The binder covers a mostly helical surface of a DUF4259 domain-containing protein from Actinomycetota. Two target helices, far apart in sequence, present leucine, valine and alanine side chains there, bordered by mainly acidic residues and a short strand. The starting design is a 68-residue minibinder with two helices. All structures and all changes in binding described here are computed, not measured.

Target sequence: MDEWDPRNPESPTVRYDLGDWSLEERVELVELLAQADVRHDWDGTELLVPADAETIVDAILDEVEDADDAPAVLTGELEEFELDEWTTADRVEFAAVLVERGIGHRWEDNLLLVRVDDADAVEDLLDEFDR

Starting binder sequence: QNLAGLSAEELMKRMLALVPDRYQQVIALRKAGSPDAEEKIRKAKKDFEEKWDAYEEAYYEALEKERQ

A model of the two together, with the target as the first chain:
């Protein structure tokens, strides 16, 4: 298990200046980082990640900034679930369920995007989800 | 918890820290699989929601004040 510590100068770290990002954009980012199992920290408006995660983080950042293009992390045909009245807590909890099941997903505002092959499983999980 | 003196940036940082903490909590509770896991998850979800709502309200108040 890696022990990345951004306060330790011996822990290789890459920094990204996200000072113009909204709360919603940063929440989406943190959720995608968690899905990709990327550790991170914040130094003010700077995102800090392990240097060996730079490639995947670059892809994630592009995905959040350009949501109209094809997702860089989640590929293939996608199904959308409109979850208009979900809170951030609802999204975080459901995302944890999806990761536990190995189901790739992405949030776009109030839309949950999953692969079409996973859509039936996600619908069953949504039926079981307590709010 | 007195949120009134915190900058929008500091409130944002605190809110963003709650996300991975909650994520790990849910994963751990479901992995443990105890008979009361669903109830523990529901209680922790309510606690997270209350804290998130308080921080979010304070954040937008601070943001509006700083942009005047």
């Amino acid at each position: 298990m890696d022990e990345w510590d951004p306060r330790n100068p011996e822990s290789p770290t890459v920094r990204y200046d996200l000072g113009d990002w909204s709360l919603e954009e940063r929440v989406e980012l943190v959720e995608l980082l968690a899905q990709a199992d990327v550790r991170h920290d914040w130094d003010g408006t700077e995102l800090l990640v392990p240097a060996d995660a730079e490639t995947i983080v670059d892809a994630i950042l592009d995905e959040v900034e350009d949501a109209d293009d094809a997702p860089a992390v989640l590929t293939g045909e996608l199904e959308e679930f409109e979850l208009d009245e979900w809170t951030t807590a609802d999204r975080v909890e459901f995302a944890a369920v999806l990761v536990e099941r190995g189901i790739g997903h992405r949030w776009e505002d109030n839309l949950l995007l999953v692969r079409v092959d996973d859509a039936d499983a996600v619908e069953d999980l949504l039926d079981e989800f307590d709010r | 918890q007195n949120l009134a003196g915190l900058s929008a940036e500091e409130l944002m940082k605190r809110m963003l820290a709650l996300v991975p903490d909650r994520y790990q909590q849910v994963i751990a509770l479901r992995k443990a699989g105890s008979p009361d896991a669903e109830e523990k998850i529901r209680k922790a979800k309510k606690d997270f929601e209350e804290k998130w709502d308080a921080y979010e309200e304070a954040y937008y108040e601070a943001l509006e004040k700083e942009r005047q």

## Trial 1: Arg30Ala

Predicted engagement of the target by the Arg30Ala variant wanes sharply relative to the starting design. Arg30, on binder helix 1, forms a salt bridge with target Glu93 and rests against target Glu100. The variant cannot be placed reliably, probably because alanine offers this acidic patch neither charge nor reach. The swap is dropped.

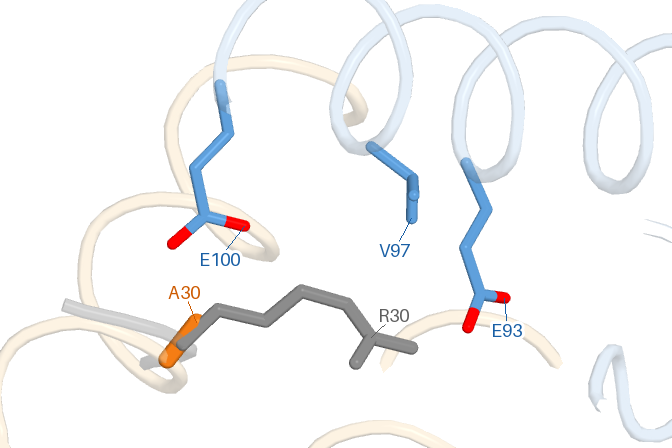
Arg30Ala is overlaid on the earlier pose near target Glu93, Val97 and Glu100, with the old side chain gray, the new one orange and target residues blue. Each close-up shows one of several predicted models, with close polar atoms joined by dashes; the description keeps to bonds found in a majority of the models.

## Trial 2: Ile27Asn

Against the target, Ile27Asn is predicted to make a worse binder. Ile27, on binder helix 1, lies against target Ala96, and the polar amide of asparagine is presumably a poorer partner for that methyl group. The variant's position is uncertain, and isoleucine stays.

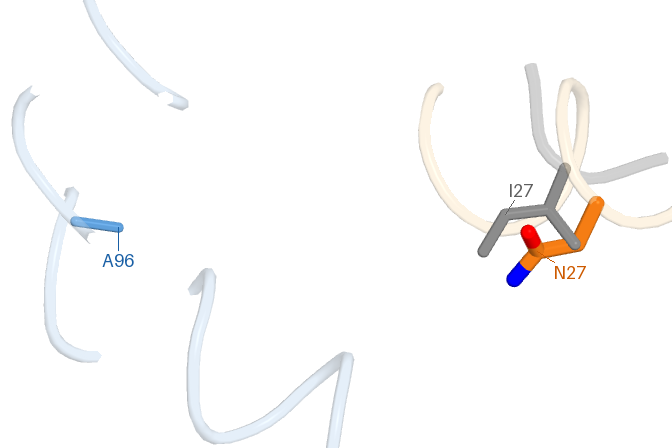
Ile27Asn is shown beside target Ala96.

## Trial 3: Leu16Pro

The binder with Leu16Pro is a far weaker predicted hit than the starting design. Leu16 sits midway along binder helix 1, against target Arg26, Val27 and Trp42. Proline has less nonpolar bulk and lacks the backbone hydrogen that a helix needs, so lost packing, a distorted helix or both could explain why no dependable complex emerges. Leucine is retained.

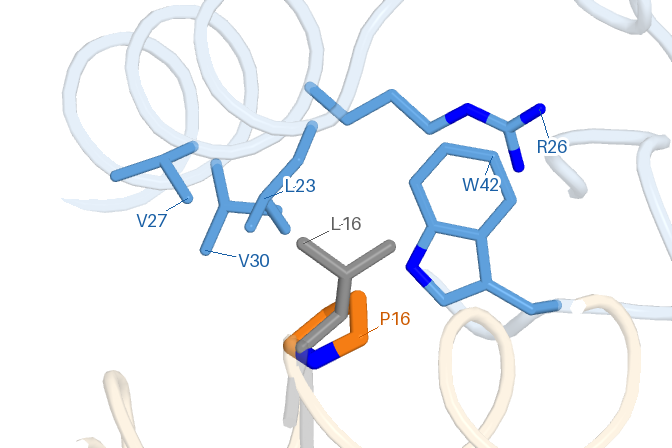
Leu16Pro is overlaid on the earlier pose near target Arg26, Val27, Val30 and Trp42.

## Trial 4: Tyr23Phe + Phe48Asp

In this binder, Tyr23Phe + Phe48Asp greatly reduces predicted binding. Binder Tyr23 spans target Ala34, Val92, Ala95, Ala96 and Val99, while Phe48, on binder helix 2, covers target Ala89. The variant has no well-defined placement. Putting aspartate on a nonpolar patch near target acids seems more disruptive than removing a hydroxyl, but the effects are not separated. Neither swap is kept.

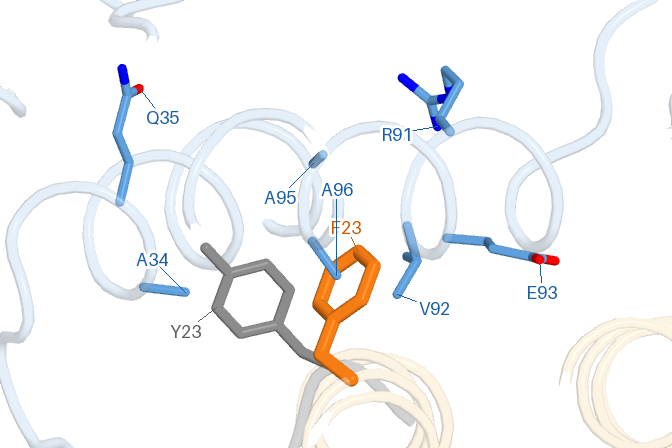
Tyr23Phe is overlaid on the earlier pose near target Ala34, Val92, Ala95 and Ala96.

## Trial 5: Ser34Gly

In the Ser34Gly variant, the binder's predicted hold on the target is stronger. This position lies in the loop between the binder's helices, and neither residue makes a lasting contact with the target, so direct contacts do not explain the gain. Glycine may let the loop turn more easily. The variant becomes the best design so far.

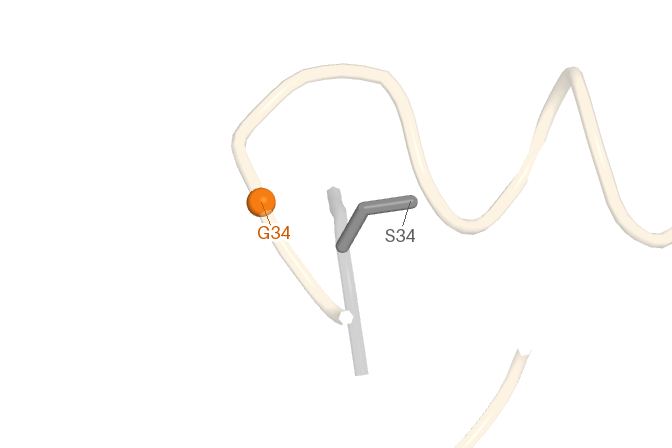
Ser34Gly is shown with no target residue near enough to draw.

## Trial 6: Leu16Gly + Val19Ala + Arg22Trp + Tyr23Thr

With Leu16Gly + Val19Ala + Arg22Trp + Tyr23Thr, computed engagement of the target falls steeply. Along binder helix 1, Leu16 and Val19 meet at target Val30, Arg22 pairs with target Glu93, and Tyr23 covers the patch around target Ala96. The swaps shrink three side chains, remove a positive charge and put glycine in a helix, any of which might contribute. No trustworthy pose results, and the set is discarded.

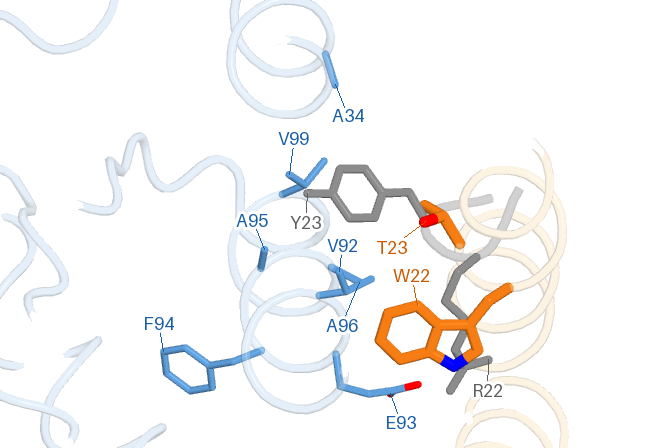
Tyr23Thr and Arg22Trp are overlaid on the earlier pose near target Ala34, Val92, Glu93 and Ala96.

## Trial 7: Ile27Ala + Ala58Gln

Ile27Ala + Ala58Gln is expected to make a much worse binder against this target. In the best design so far, binder Ile27 leans on target Glu100, whereas Ala58, on binder helix 2, has no regular partner. Lost bulk at position 27 is the likelier cause, in line with Ile27Asn, but the swaps come together and the variant's pose is unresolved. Both are dropped.

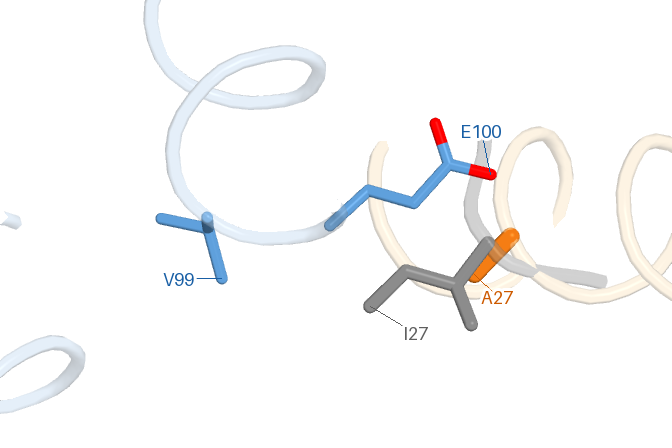
Ile27Ala is overlaid on the earlier pose near target Val99 and Glu100.

## Trial 8: Met12Tyr + Tyr23Val + Val26Ser + Lys45Tyr

The binder with Met12Tyr + Tyr23Val + Val26Ser + Lys45Tyr is modelled as a far weaker hit than the best design so far. Binder Met12 lies against target Leu23 and Arg26, and binder Tyr23 and Val26 share target Ala96. Binder Lys45 touches target Glu93 and hydrogen-bonds to the backbone of target Asp130. With changes spread across the interface and no reliable pose, no single swap can be blamed. None is kept.

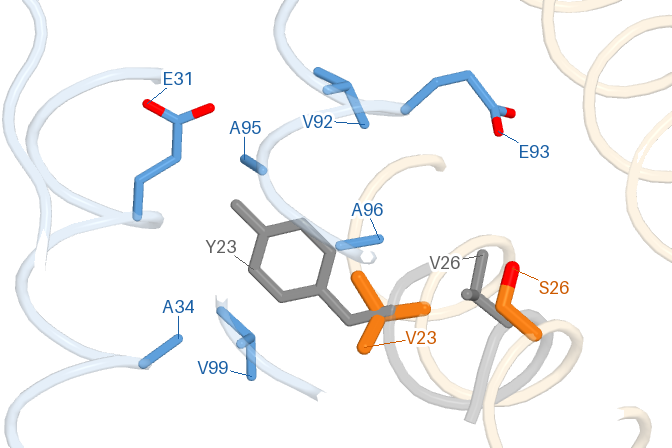
Tyr23Val and Val26Ser are overlaid on the earlier pose near target Ala34, Val92, Glu93 and Ala96.

## Trial 9: Tyr23Val

On its own, Tyr23Val does not appreciably alter predicted binding. Of the broad target patch under the tyrosine, valine retains only Ala96. Binder Ile27 gains target Val99, which may compensate, while binder Glu9 loses its contacts with target Gly44 and Thr45. The ring thus appears dispensable, and the loss in trial 8 probably involves the other swaps. The best design so far keeps tyrosine.

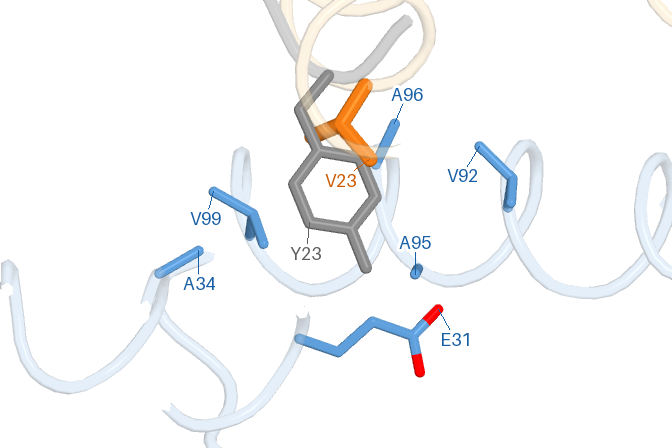
Tyr23Val is shown near target Ala34, Val92, Ala96 and Val99.

## Trial 10: Glu9Ala + Leu16Pro + Tyr23Phe

Modelled engagement by the Glu9Ala + Leu16Pro + Tyr23Phe variant weakens greatly. Binder Glu9 hydrogen-bonds to the backbone of target Thr45, and binder Leu16 and Tyr23 cover the nonpolar patches. The variant finds no convincing position and is set aside. Leu16Pro is very damaging alone in trial 3 and could suffice here, so little can be learned about its companions.

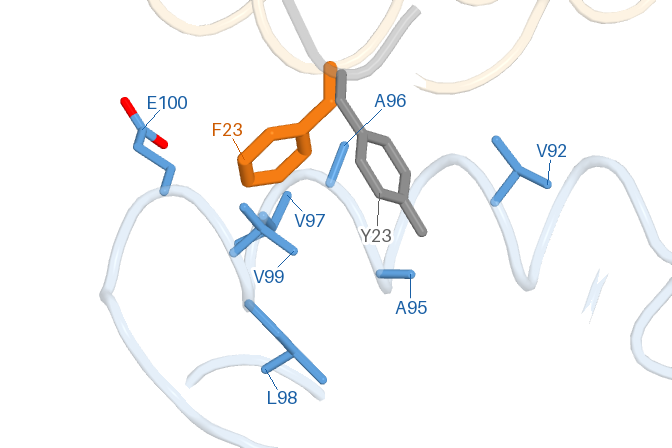
Tyr23Phe is overlaid on the earlier pose near target Val92, Ala95, Ala96 and Val99.

## Trial 11: Tyr23Lys + Arg30Gln

Against the target, Tyr23Lys + Arg30Gln makes for a far worse predicted binder. In the best design so far, binder Arg30 forms its salt bridge with target Glu100, despite the like charge of target Arg101 nearby. Glutamine cannot form that pair, and lysine brings a charge to the alanines and valines beneath binder Tyr23. Both may hurt, although the variant's contacts remain uncertain. The pair is dropped.

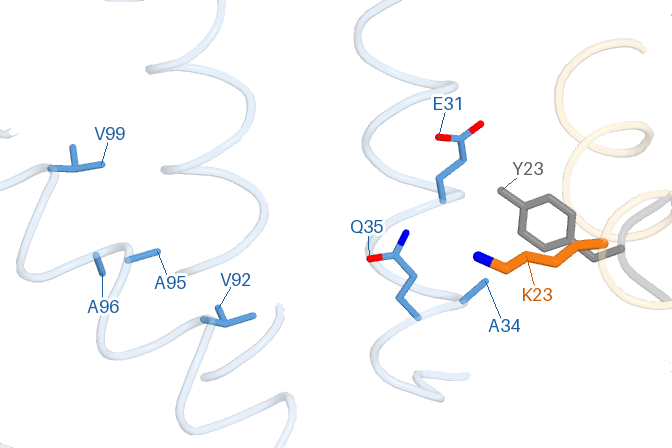
Tyr23Lys is shown near target Glu31, Ala34, Val92 and Ala96.

## Trial 12: Val26Glu + Tyr60Glu

The binder with Val26Glu + Tyr60Glu is a much weaker computed hit than the best design so far. Binder Val26 rests on target Ala96, and Tyr60, on binder helix 2, only grazes target Leu23. The glutamates plausibly cost nonpolar contact and are repelled by the acidic target. No clear binding arrangement is found, and neither is retained.

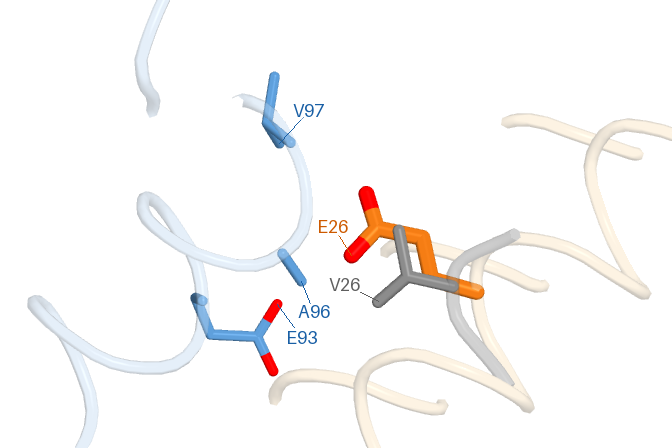
Val26Glu is overlaid on the earlier pose near target Glu93, Ala96 and Val97.

## Trial 13: Glu9Thr + Val19Asn + Phe48Arg + Trp52Ile

In this binder, Glu9Thr + Val19Asn + Phe48Arg + Trp52Ile is predicted to reduce binding severely. Binder Glu9 meets target Gly44 and Thr45, and binder Val19 meets target Val30. On helix 2, binder Phe48 covers target Ala89 and Val92, and binder Trp52 bridges target Val27 and Thr88. Eroding this nonpolar face is a reasonable explanation, though the variant cannot be positioned with confidence. All four swaps are discarded.

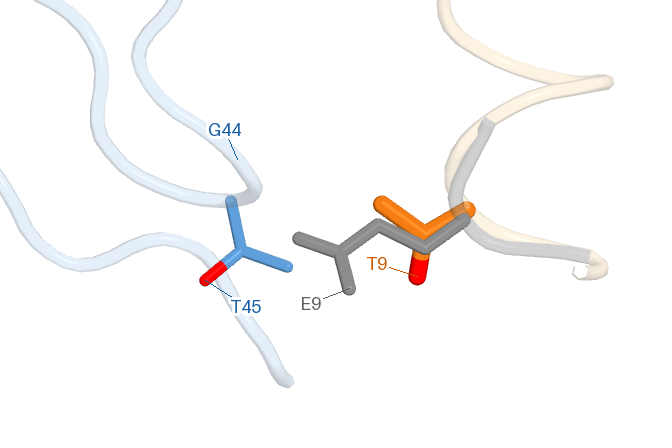
Glu9Thr is overlaid on the earlier pose near target Gly44 and Thr45.

## Trial 14: Lys31Arg

In the Lys31Arg variant, the binder's modelled hold on the target is about the same. The swap preserves the charge at a helix 1 position where neither side chain consistently reaches the target. It is not carried forward.

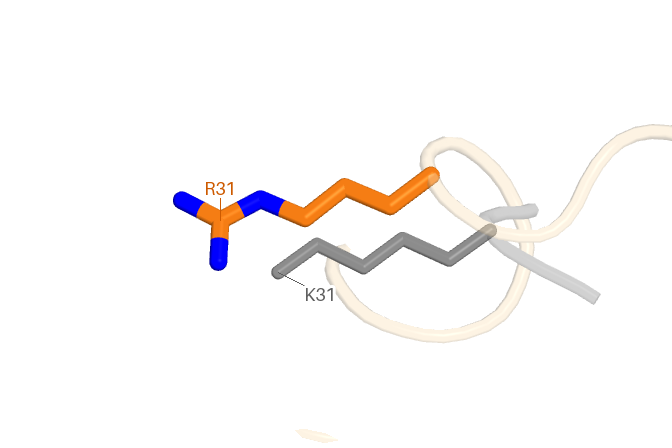
Lys31Arg is shown with no target residue within drawing range.

## Trial 15: Trp52Tyr

Predicted engagement of the target by the Trp52Tyr variant wanes. Tyrosine keeps target Thr88 but loses target Val27, suggesting that the smaller ring cannot bridge the two target helices in this setting. Binder Val19 gains target Glu31, and binder Glu9 loses its hydrogen bond to target Thr45. The best design so far retains tryptophan.

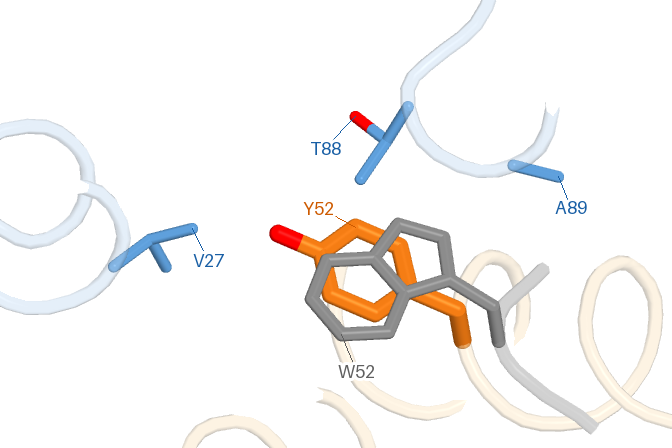
Trp52Tyr is shown near target Val27, Thr88 and Ala89.

## Trial 16: Pro20Ala + Tyr23Val

Against the target, Pro20Ala + Tyr23Val is predicted to make a better binder. The pose shifts. Where binder Pro20 rests on target Val30, alanine only brushes target Val30, Ala34 and His40, and binder Val23 now meets target Glu31, Ala34 and Gln35. Binder Lys13 gains a salt bridge with target Asp41, while binder Arg22 leaves target Val92 and Glu93 for Glu31. Binder Glu9 moves its hydrogen bond to the backbone of target Gly44, close to the like charge of target Asp43.

Since Tyr23Val alone is neutral, the gain seems to need Pro20Ala, perhaps because removing proline lets helix 1 form more regularly. Both swaps are carried forward.

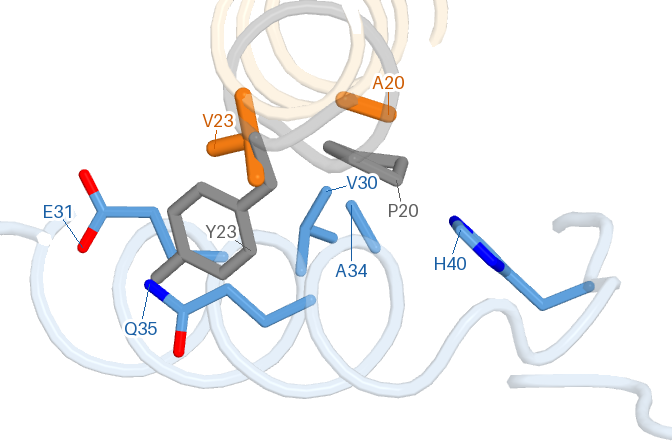
Tyr23Val and Pro20Ala are shown near target Val30, Glu31, Ala34, Gln35 and His40, with the old binder overlaid on the new pose.

## Trial 17: Arg22Phe + Lys40Arg + Lys45Arg + Trp52Tyr

The binder with Arg22Phe + Lys40Arg + Lys45Arg + Trp52Tyr is a stronger predicted hit than the best design so far. The pose moves again. Binder position 22 trades its salt bridge with target Glu31 for nonpolar contact with target Ala89 and Val92. Binder Arg45 pairs with target Asp90 and Glu93, whereas the lysine it replaces has no stable partner. Binder position 40 stays out of contact, and Tyr52 only skims target Leu23 and Val27, which tryptophan presses against.

Elsewhere, binder Val23, Arg30 and Ile41 pick up target Val92, Glu100 and Glu93, respectively. The new packing and charge pairs plausibly outweigh any cost of Trp52Tyr, though no swap can be credited individually. All four are kept.

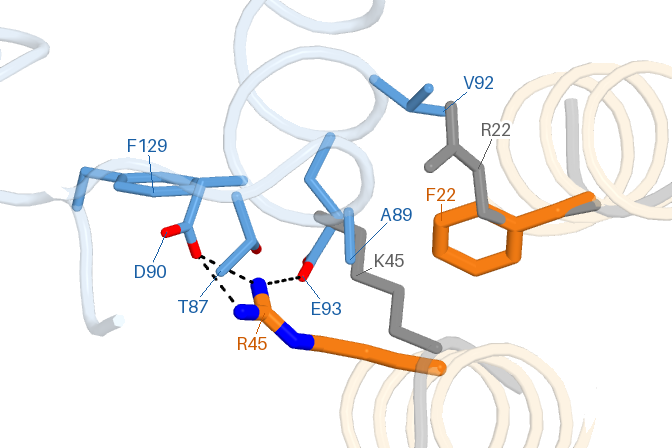
Lys45Arg and Arg22Phe are shown near target Ala89, Asp90, Val92 and Glu93, with the old binder overlaid on the new pose.

## Trial 18: Gly5Ala + Glu9Ala + Glu61Ala

In this binder, Gly5Ala + Glu9Ala + Glu61Ala boosts predicted binding. Binder positions 5, in a loop, and 61, on helix 2, have no persistent target contact before or after, and position 9 gives up its hydrogen bond to target Gly44. Binder Lys13 exchanges its salt bridge with target Asp41 for packing against target Trp42. Binder Val19 gains target Val92, binder Phe22 trades target Ala89 for Glu93, and binder Val23 leaves target Ala34.

These mixed changes do not clearly explain the gain. Less negative charge facing an acidic target, or alanine's preference for helices, may be responsible. The three swaps are kept.

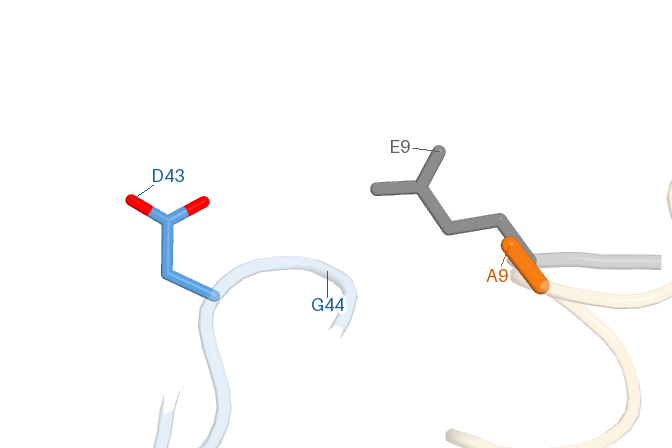
Glu9Ala is shown near target Asp43 and Gly44.

## Final design

The variant from trial 18 is the best overall. It is predicted to bind far better than the starting design, and its interface is modelled with confidence.

Final binder sequence: QNLAALSAAELMKRMLALVADFVQQVIALRKAGGPDAEERIRKARKDFEEKYDAYEEAYYAALEKERQ

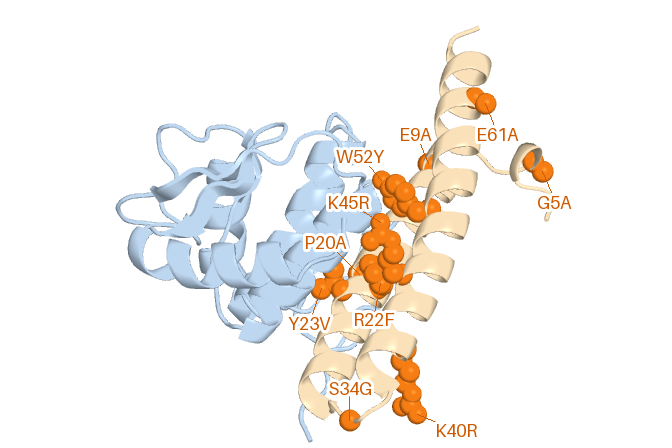
The final complex is shown with the target pale blue, the binder pale orange and the side chains that differ from the start as orange spheres.

The predictions favor a nonpolar stripe along binder helix 1. Binder Met12, Met15, Leu16 and Val19 cover the target surface around Leu23, Val27, Val30 and Trp42, and binder Phe22, Val23, Val26 and Ile27 continue over target Val92, Ala96 and Val99. Single swaps support leucine at binder position 16 and isoleucine at 27, while valine suffices at 23. From helix 2, the binder's aromatic Phe48, Tyr52 and Tyr59 meet target Ala89, Thr88 and Leu23, respectively, although tryptophan does better at 52 in the only direct comparison.

Along the acidic border, the predictions favor long, positively charged side chains: binder Arg30 by target Glu100 and, on evidence from a combined trial, binder Arg45 by target Asp90 and Glu93. Glycine is preferred to serine at position 34 in the binder's loop. The predictions disfavor proline within helix 1, loss of Arg30, polar replacements in the nonpolar face and added negative charge, with the last inferred only from swaps made in groups.